# Side-chain changes in an antibody Fv against a CENP-V/GFA domain

The starting design is an antibody Fv modelled against strands and loops of a CENP-V/GFA domain-containing protein from Rhodobacterales. All structures and changes in binding described here are predicted, not measured.

Target: MNSIVSGRCLCGASRYEFSNDVKFAIRCYCRDCQQISGGGHLPQIAVPSEAFSPRGNVKTYQTKSDAGNTVEVSFCGDCGSPLYKATSKMPDVKFLCAGSLAVDLVDEPFQKVFEDCRRVWDM

Starting design: VH: EVQLVESGGGVVQPGRSLRLSCAASGFTLDYVALHWVRQAPGKGLEWVAVIWYYLDNKYYADSVKGRFTISRDNSKSTLYLQMNNLRAEDTAVYYCARLDFRTRTPSGRWRSGMEYWGQGTLVTVSS VL: QSVLTQPPSVSAAPGQKVTISCSGSSSLSKRPKISWYQQLPGTAPKLLIYDTEPANSGIPDRFSGSKSGTSATLGITGLQTGDEADYYCGTWDSRRDIMVFGGGTKLTVL

Predicted structure:
Amino acid sequence: MNSIVSGRCLCGASRYEFSNDVKFAIRCYCRDCQQISGGGHLPQIAVPSEAFSPRGNVKTYQTKSDAGNTVEVSFCGDCGSPLYKATSKMPDVKFLCAGSLAVDLVDEPFQKVFEDCRRVWDM
Amino acid sequence: EVQLVESGGGVVQPGRSLRLSCAASGFTLDYVALHWVRQAPGKGLEWVAVIWYYLDNKYYADSVKGRFTISRDNSKSTLYLQMNNLRAEDTAVYYCARLDFRTRTPSGRWRSGMEYWGQGTLVTVSS
Amino acid sequence: QSVLTQPPSVSAAPGQKVTISCSGSSSLSKRPKISWYQQLPGTAPKLLIYDTEPANSGIPDRFSGSKSGTSATLGITGLQTGDEADYYCGTWDSRRDIMVFGGGTKLTVL
């Protein structure tokens, strides 16, 4: 039996819940993820889409990855906090922005991806 | 139940090649990081390689870079280690091991240690 | 091992307590998650301790872990002859994206 885990935006107007069934964790250094996070990378935790329930004032921005896959970035419509993303490459998974989670779900290691895009000031 | 079983070890001459296999059962290879770790006779554990769960990114120990290739076939639930240009110092028992986020400590923390190991396959490189 | 250093051997009598140290180099993060593996003779390693906790509920209570900075200690109380094994500390080195192991400690139960 999996517990329910939650996440929220900075202001609290937008939130989500999911069954605690983590598939994997990544730290993405691509330029899009830098812009989404506003930092040098975006730590993400992958959970099943089917167990995932967003609520509140969530807005979505649709774009394309470098490989041409559709990417949807979801954020709070009130405060702008990024919350989760989806990609057409992996429709059964939601990528949670790790900073929006209420608890720490996983320890190291997060798999690092697109490290060739890492900024010189980032770790 | 999770099981990992290595095969393909044997005795080979220096400069030759071997391919090791690791058959997985009780789980699918999706969303897990898979490792090779070796142990020379009478020596300690030496990490060799990893294939990651996202984009199949691969990393190698300096001692094997350019000679060994890790790969996997998720449809066959099998991890591979292609070992080329073998040297005497590659003589070891080779283990496959699984790292994932699916298990918890008794206190409920998610962990990322290597909980599951195969029993190993011996590679001997000698003339 | 320059990254994780363990004593090569320790010994103690049955029923006694022993500790095994694992000293991490400054090249590791400030608070590495150091785990402990037991390797009984002729067998594969077994994860005993993740960070400072037993890896699962099947690990006997007499095995414990502690840490300070980049160093960790495995404690074994109530020693049994079946505890005679090689013990390795290990950690994921996130700066280099590799797994590192200590050199191992042979525990002899006399």

Binder residues carry H: (heavy) or L: (light), and target residues have no prefix. Numbering is sequential along each chain.

In CDR-H2, H:Tyr54 lies against hydrophobic Phe24, Ile26, Met90, Phe95 and Val113, while H:Tyr53 hydrogen-bonds to the Ala25 backbone. H:Trp52, H:Leu99 and L:Trp92 gather around Pro109. Salt bridges join H:Arg109 and L:Lys33 to Asp107, and L:Asp97 to Lys112.

## H:Tyr54 to Arg, H:Phe101 to Leu, L:Ser94 to Tyr, L:Asp97 to Glu

This combination is predicted to be strongly unfavorable for binding. The variant cannot be placed reliably, but arginine would bring a charge into the hydrophobic patch that H:Tyr54 covers, a plausible cost.

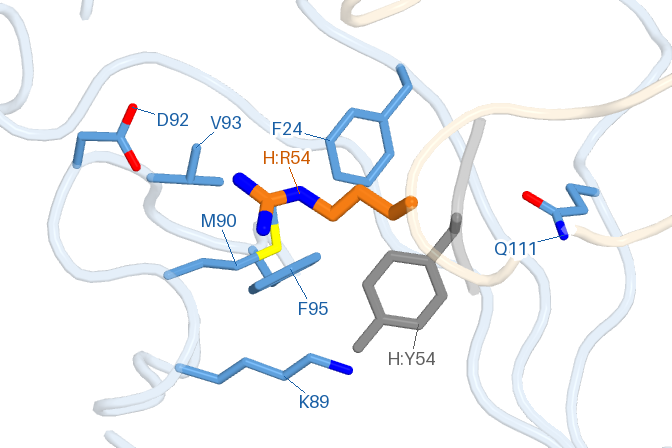
H:Tyr54 to Arg, overlaid on the earlier pose, with the old side chain gray, the new one orange, and target residues including Phe24, Met90 and Phe95 blue. These views use one predicted model apiece and draw its polar contacts as dashes; the text counts only contacts that most of the models share.

## H:Ser112 to Ile, L:Lys33 to Asn

Following these changes, the binder is expected to bind far less tightly. Its pose is uncertain, though isoleucine lacks a hydroxyl to bond with the Glu108 backbone, and neutral asparagine cannot keep the Asp107 salt bridge.

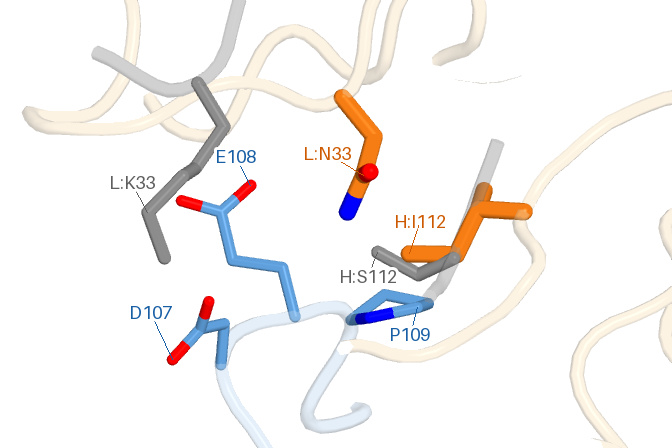
H:Ser112 to Ile and L:Lys33 to Asn beside Asp107, Glu108 and Pro109.

## H:Tyr53 to Leu, H:Tyr54 to Leu

Engineered into the running best, the two leucines loosen predicted binding. H:Leu53 gives up the Ala25 hydrogen bond and all steady contact, while H:Leu54 retains only Phe24 and Met90. Hydrophobicity alone seems insufficient without the reach of the rings.

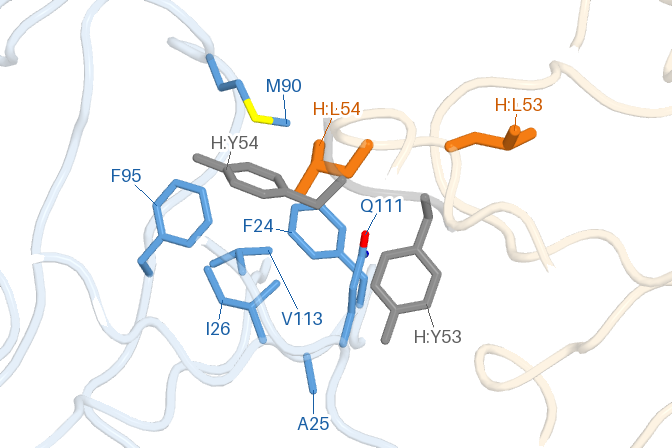
H:Tyr53 and H:Tyr54 to Leu near Phe24, Ala25, Ile26 and Met90.

## H:Tyr31 to Arg, H:Arg104 to Gln, L:Lys33 to Asp, L:Trp92 to Asn

In the model, this set appears to impair binding severely, leaving no dependable pose. Repulsion may contribute: aspartate replaces the lysine paired with Asp107, and arginine replaces a ring resting against Lys23.

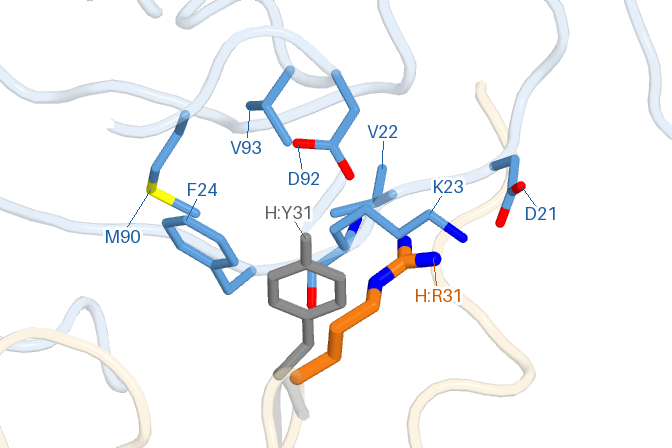
H:Tyr31 to Arg, overlaid on the earlier pose, near Lys23, Phe24 and Asp92.

## H:Phe101 to Leu, L:Asp97 to Ser

Predicted affinity after this pair stands about level with that of the running best. H:Leu101 only grazes Lys23 and Phe24, whereas phenylalanine packs against Phe24 and Val106. Serine forfeits the Lys112 salt bridge but removes a negative charge near Glu115. New hydrogen bonds from H:Asn57 and H:Tyr59 to the Lys112 backbone may offset the losses, which include the bond from H:Tyr53 to Ala25. Neither change is kept.

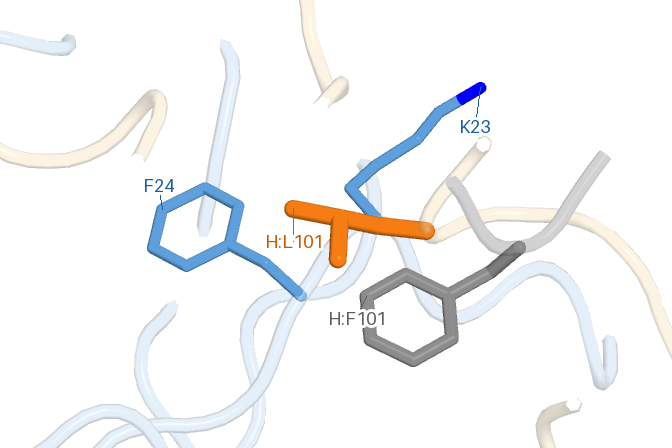
H:Phe101 to Leu near Lys23 and Phe24, with the old binder overlaid on the new pose.

## H:Tyr54 to Phe, H:Phe101 to Thr, H:Arg109 to Gln, L:Asp97 to Glu

After these changes, the modelled binder likely binds much more loosely. No trustworthy pose emerges, but glutamine lacks the charge that pairs with Asp107, and threonine offers Phe24 and Val106 less nonpolar surface.

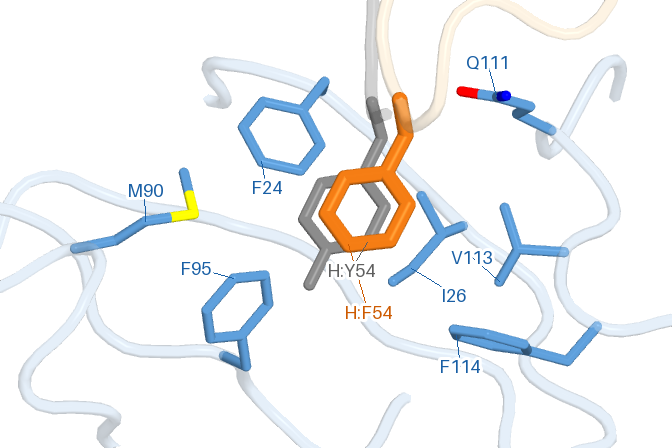
H:Tyr54 to Phe near Phe24, Ile26, Met90 and Val113.

## H:Tyr53 to Phe, H:Tyr54 to Gln, H:Arg109 to Tyr, L:Asp97 to Pro

These changes are computed to be highly unfavorable for binding. The placement is unresolved, perhaps because the salt-bridge partners of both Asp107 and Lys112 are replaced along with the H:Tyr54 ring.

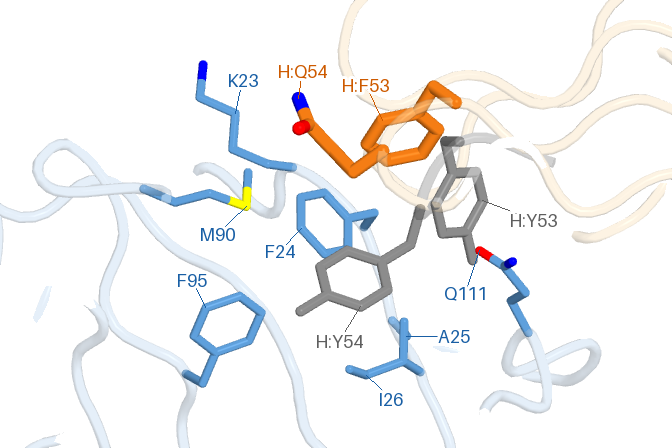
H:Tyr53 to Phe and H:Tyr54 to Gln, overlaid on the earlier pose, near Phe24, Ala25 and Gln111.

## H:Asn57 to Thr, L:Trp92 to Tyr

Following this pair, the binder is predicted to bind more tightly. H:Thr57 hydrogen-bonds to Gln111, which asparagine only brushes, and L:Tyr92 extends packing from Pro109 to Glu108. Elsewhere, L:Asp97 gains a bond to the Lys112 backbone, while H:Tyr59 loses its bond to Glu115. Either change could be responsible, and both enter the running best.

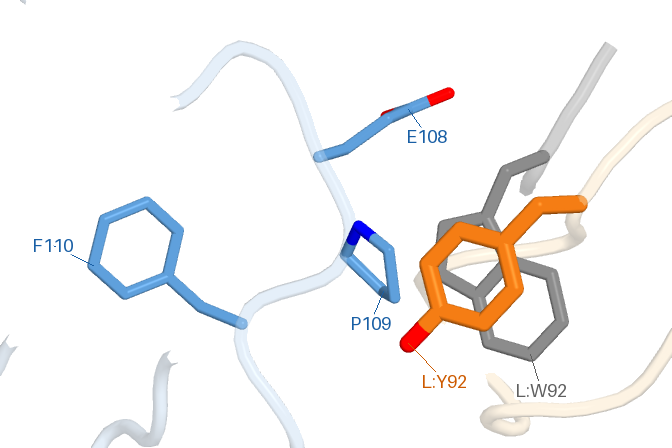
L:Trp92 to Tyr beside Glu108, Pro109 and Phe110.

## H:Tyr53 to Ile, H:Arg109 to Lys, L:Ser94 to Phe, L:Asp97 to Glu

Built into the running best, these changes greatly loosen computed binding and leave the pose in doubt. Charges are conserved, so the cost may lie in shape: H:Tyr53 loses its ring, and larger side chains replace two residues that hold Lys112.

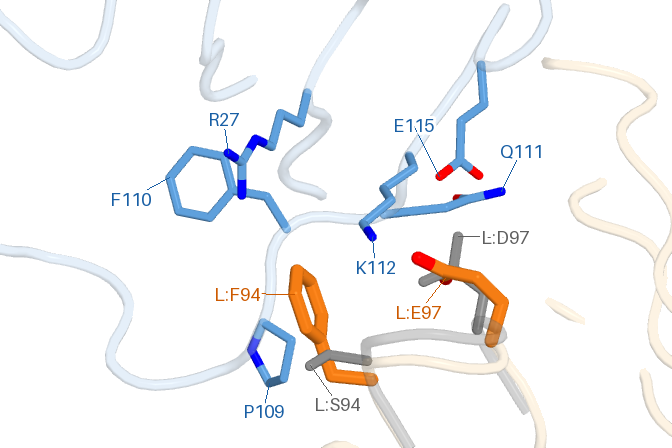
L:Ser94 to Phe and L:Asp97 to Glu near Gln111, Lys112 and Glu115.

## H:Leu29 to Phe, H:Phe101 to Leu, H:Thr105 to Glu, L:Asn56 to Asp

This set appears to improve predicted binding. H:Glu105 hydrogen-bonds to Ser3, where the shorter threonine has no steady contact. H:Leu101 keeps Val22 and Phe24 but releases Lys23 and Pro109, and the H:Arg102 backbone now pairs with those of Asp107 and Glu108, suggesting that CDR-H3 settles differently. H:29 and L:56 make no lasting contact before or after. All four changes are carried forward, with their separate effects unknown.

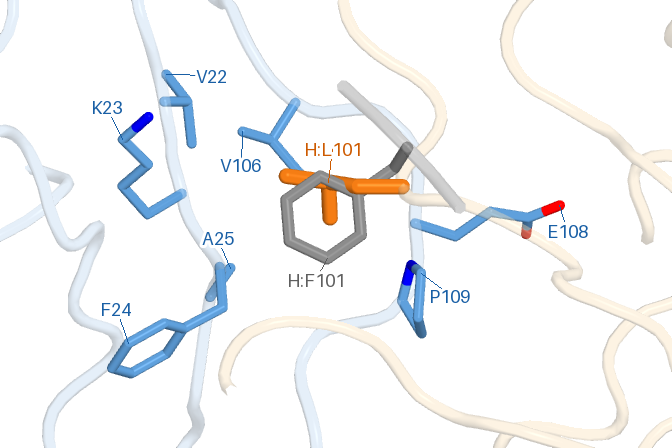
H:Phe101 to Leu near Val22, Lys23, Phe24 and Pro109.

## H:Tyr31 to Leu, H:Arg102 to Tyr, H:Arg111 to His, L:Asp97 to Glu

Computed affinity after these changes falls far below that of the running best, with no reliable pose. Leucine cannot reproduce the tyrosine's hydrogen bond to Asp92, and histidine may be too short to reach Asn2 and Asn20 as H:Arg111 does.

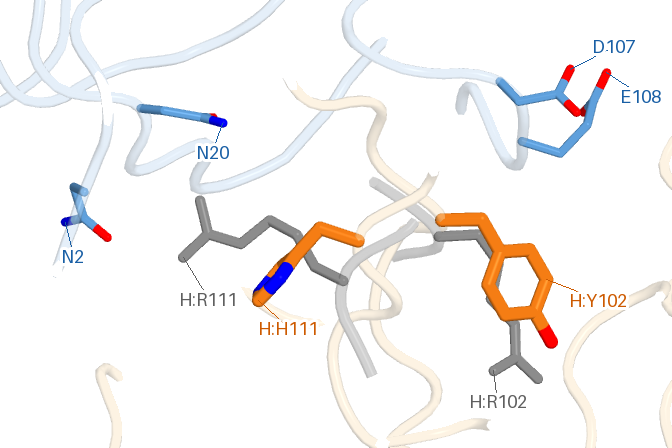
H:Arg102 to Tyr and H:Arg111 to His near Asn2, Asn20, Asp107 and Glu108.

## H:Leu101 to Glu, L:Lys33 to Asn, L:Ser94 to Gln, L:Asp97 to Glu

After this set, the binder is expected to bind far more loosely. Its position is unclear, but H:Glu101 would set a carboxylate against nonpolar Val22 and Phe24, while L:Asn33 removes a positive charge beside Asp107 and Glu108.

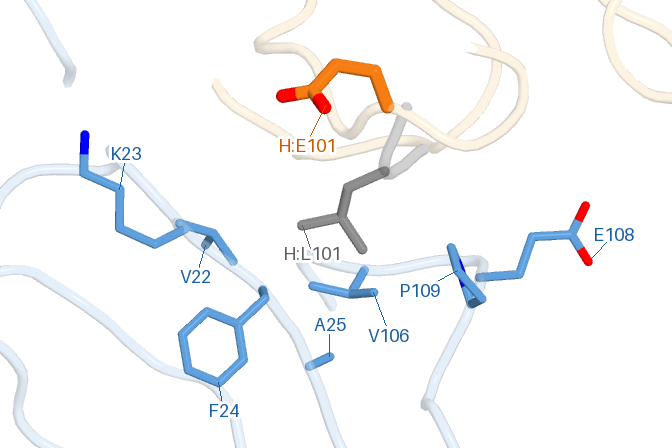
H:Leu101 to Glu, overlaid on the earlier pose, near Val22, Phe24 and Val106.

## H:Tyr54 to Phe, H:Thr57 to Gly, H:Leu101 to Trp, L:Tyr92 to His

This combination is predicted to be unfavorable for binding. H:Phe54 loses Met90 and Phe95, L:His92 loses Glu108, and H:57 remains marginal at Gln111. H:Trp101 adds Val106, yet the H:Arg102 backbone bonds disappear, possibly because the bulky indole shifts the loop.

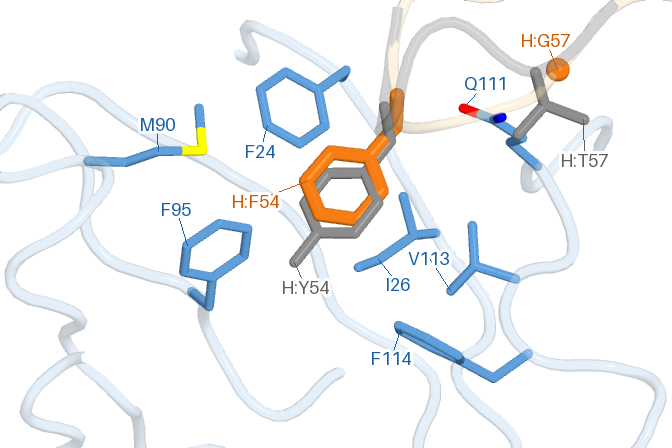
H:Tyr54 to Phe and H:Thr57 to Gly near Met90, Phe95 and Gln111.

## H:Tyr31 to Phe, H:Leu55 to Met, H:Leu101 to Ser, H:Thr103 to Val

Following these changes, the binder is predicted to hold the target much less tightly. Lacking a hydroxyl, H:Phe31 loses the Asp92 bond, and small, polar H:Ser101 leaves Val22 and Phe24. H:Tyr54 also parts from Met90 and Phe95. H:Met55 keeps Phe114 and H:Val103 settles against Val22, apparently without compensating.

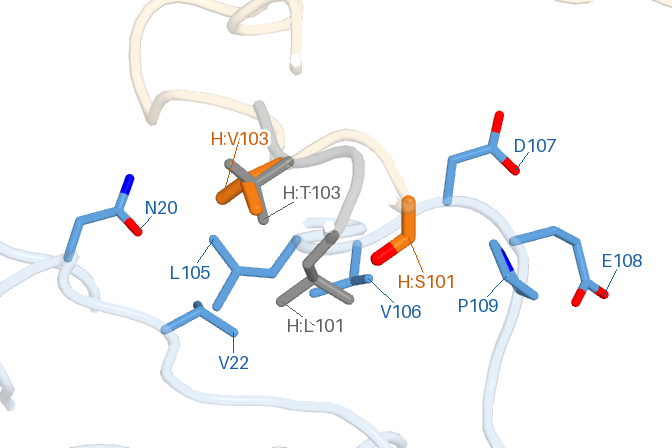
H:Leu101 to Ser and H:Thr103 to Val near Val22, Leu105 and Val106.

## H:Leu99 to His, H:Asp100 to Pro, L:Leu28 to Tyr, L:Tyr92 to Trp

Introduced into the running best, these changes tighten modelled binding, and all are kept. H:His99 rests on Pro109, which leucine no longer steadily touches. H:Pro100 only skims Glu108 and Pro109, but removing a negative charge may suit this acidic loop, and L:Tyr50 gains packing and a hydrogen bond with Glu108. L:28 still makes no steady contact, the restored L:Trp92 gives up Glu108 and Pro109, and H:Tyr54 loses Phe24 and Met90, so contacts only partly explain the gain.

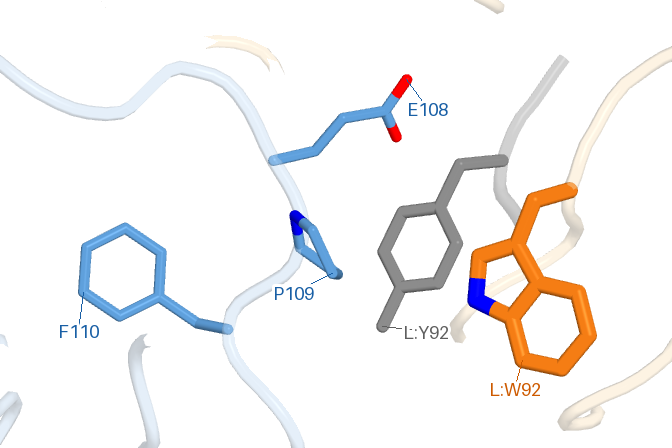
L:Tyr92 to Trp beside Glu108, Pro109 and Phe110.

## The final design and what the target favors

This last variant is the overall best, with a confidently modelled interface and predicted binding far better than at the start.

Final design: VH: EVQLVESGGGVVQPGRSLRLSCAASGFTFDYVALHWVRQAPGKGLEWVAVIWYYLDTKYYADSVKGRFTISRDNSKSTLYLQMNNLRAEDTAVYYCARHPLRTREPSGRWRSGMEYWGQGTLVTVSS VL: QSVLTQPPSVSAAPGQKVTISCSGSSSYSKRPKISWYQQLPGTAPKLLIYDTEPADSGIPDRFSGSKSGTSATLGITGLQTGDEADYYCGTWDSRRDIMVFGGGTKLTVL

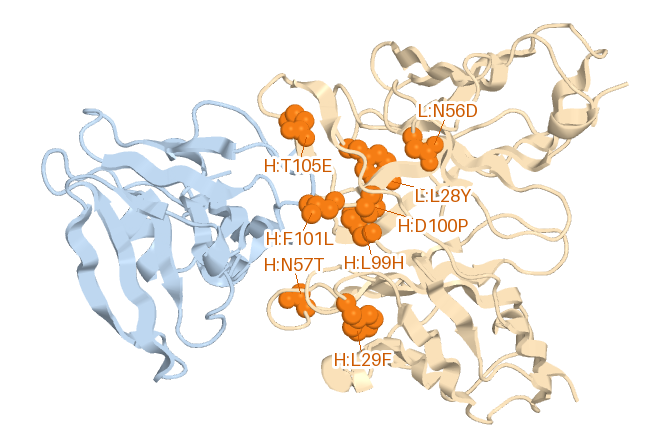
The final complex, with the target pale blue, the binder pale orange, and side chains that differ from the start as orange spheres.

Because the changes come in groups, preferences at single positions are inferences. The predictions favor tyrosines at H:31, H:53 and H:54, which together cover Phe24, Ile26 and Val113 and hydrogen-bond to Asp92, Ala25 and Gln111. Every variant replacing one fares worse. Rings at H:52 and H:99 suit Pro109, and a moderately sized hydrophobic residue at H:101 suits Val22.

The acidic Asp107 and Glu108 call for positive charges and hydrogen-bond donors, supplied by L:Lys33, H:Arg104, L:Tyr50 and the H:Arg102 backbone. Polar H:Thr57, H:Glu105 and H:Arg111 add bonds to Gln111, Ser3 and Asn2, respectively.

The predictions disfavor small polar or acidic residues at H:101, loss of the charge at L:33, and larger side chains at L:94. Glutamate at L:97 is also best avoided, since it appears only in much poorer variants, although it is never tested alone.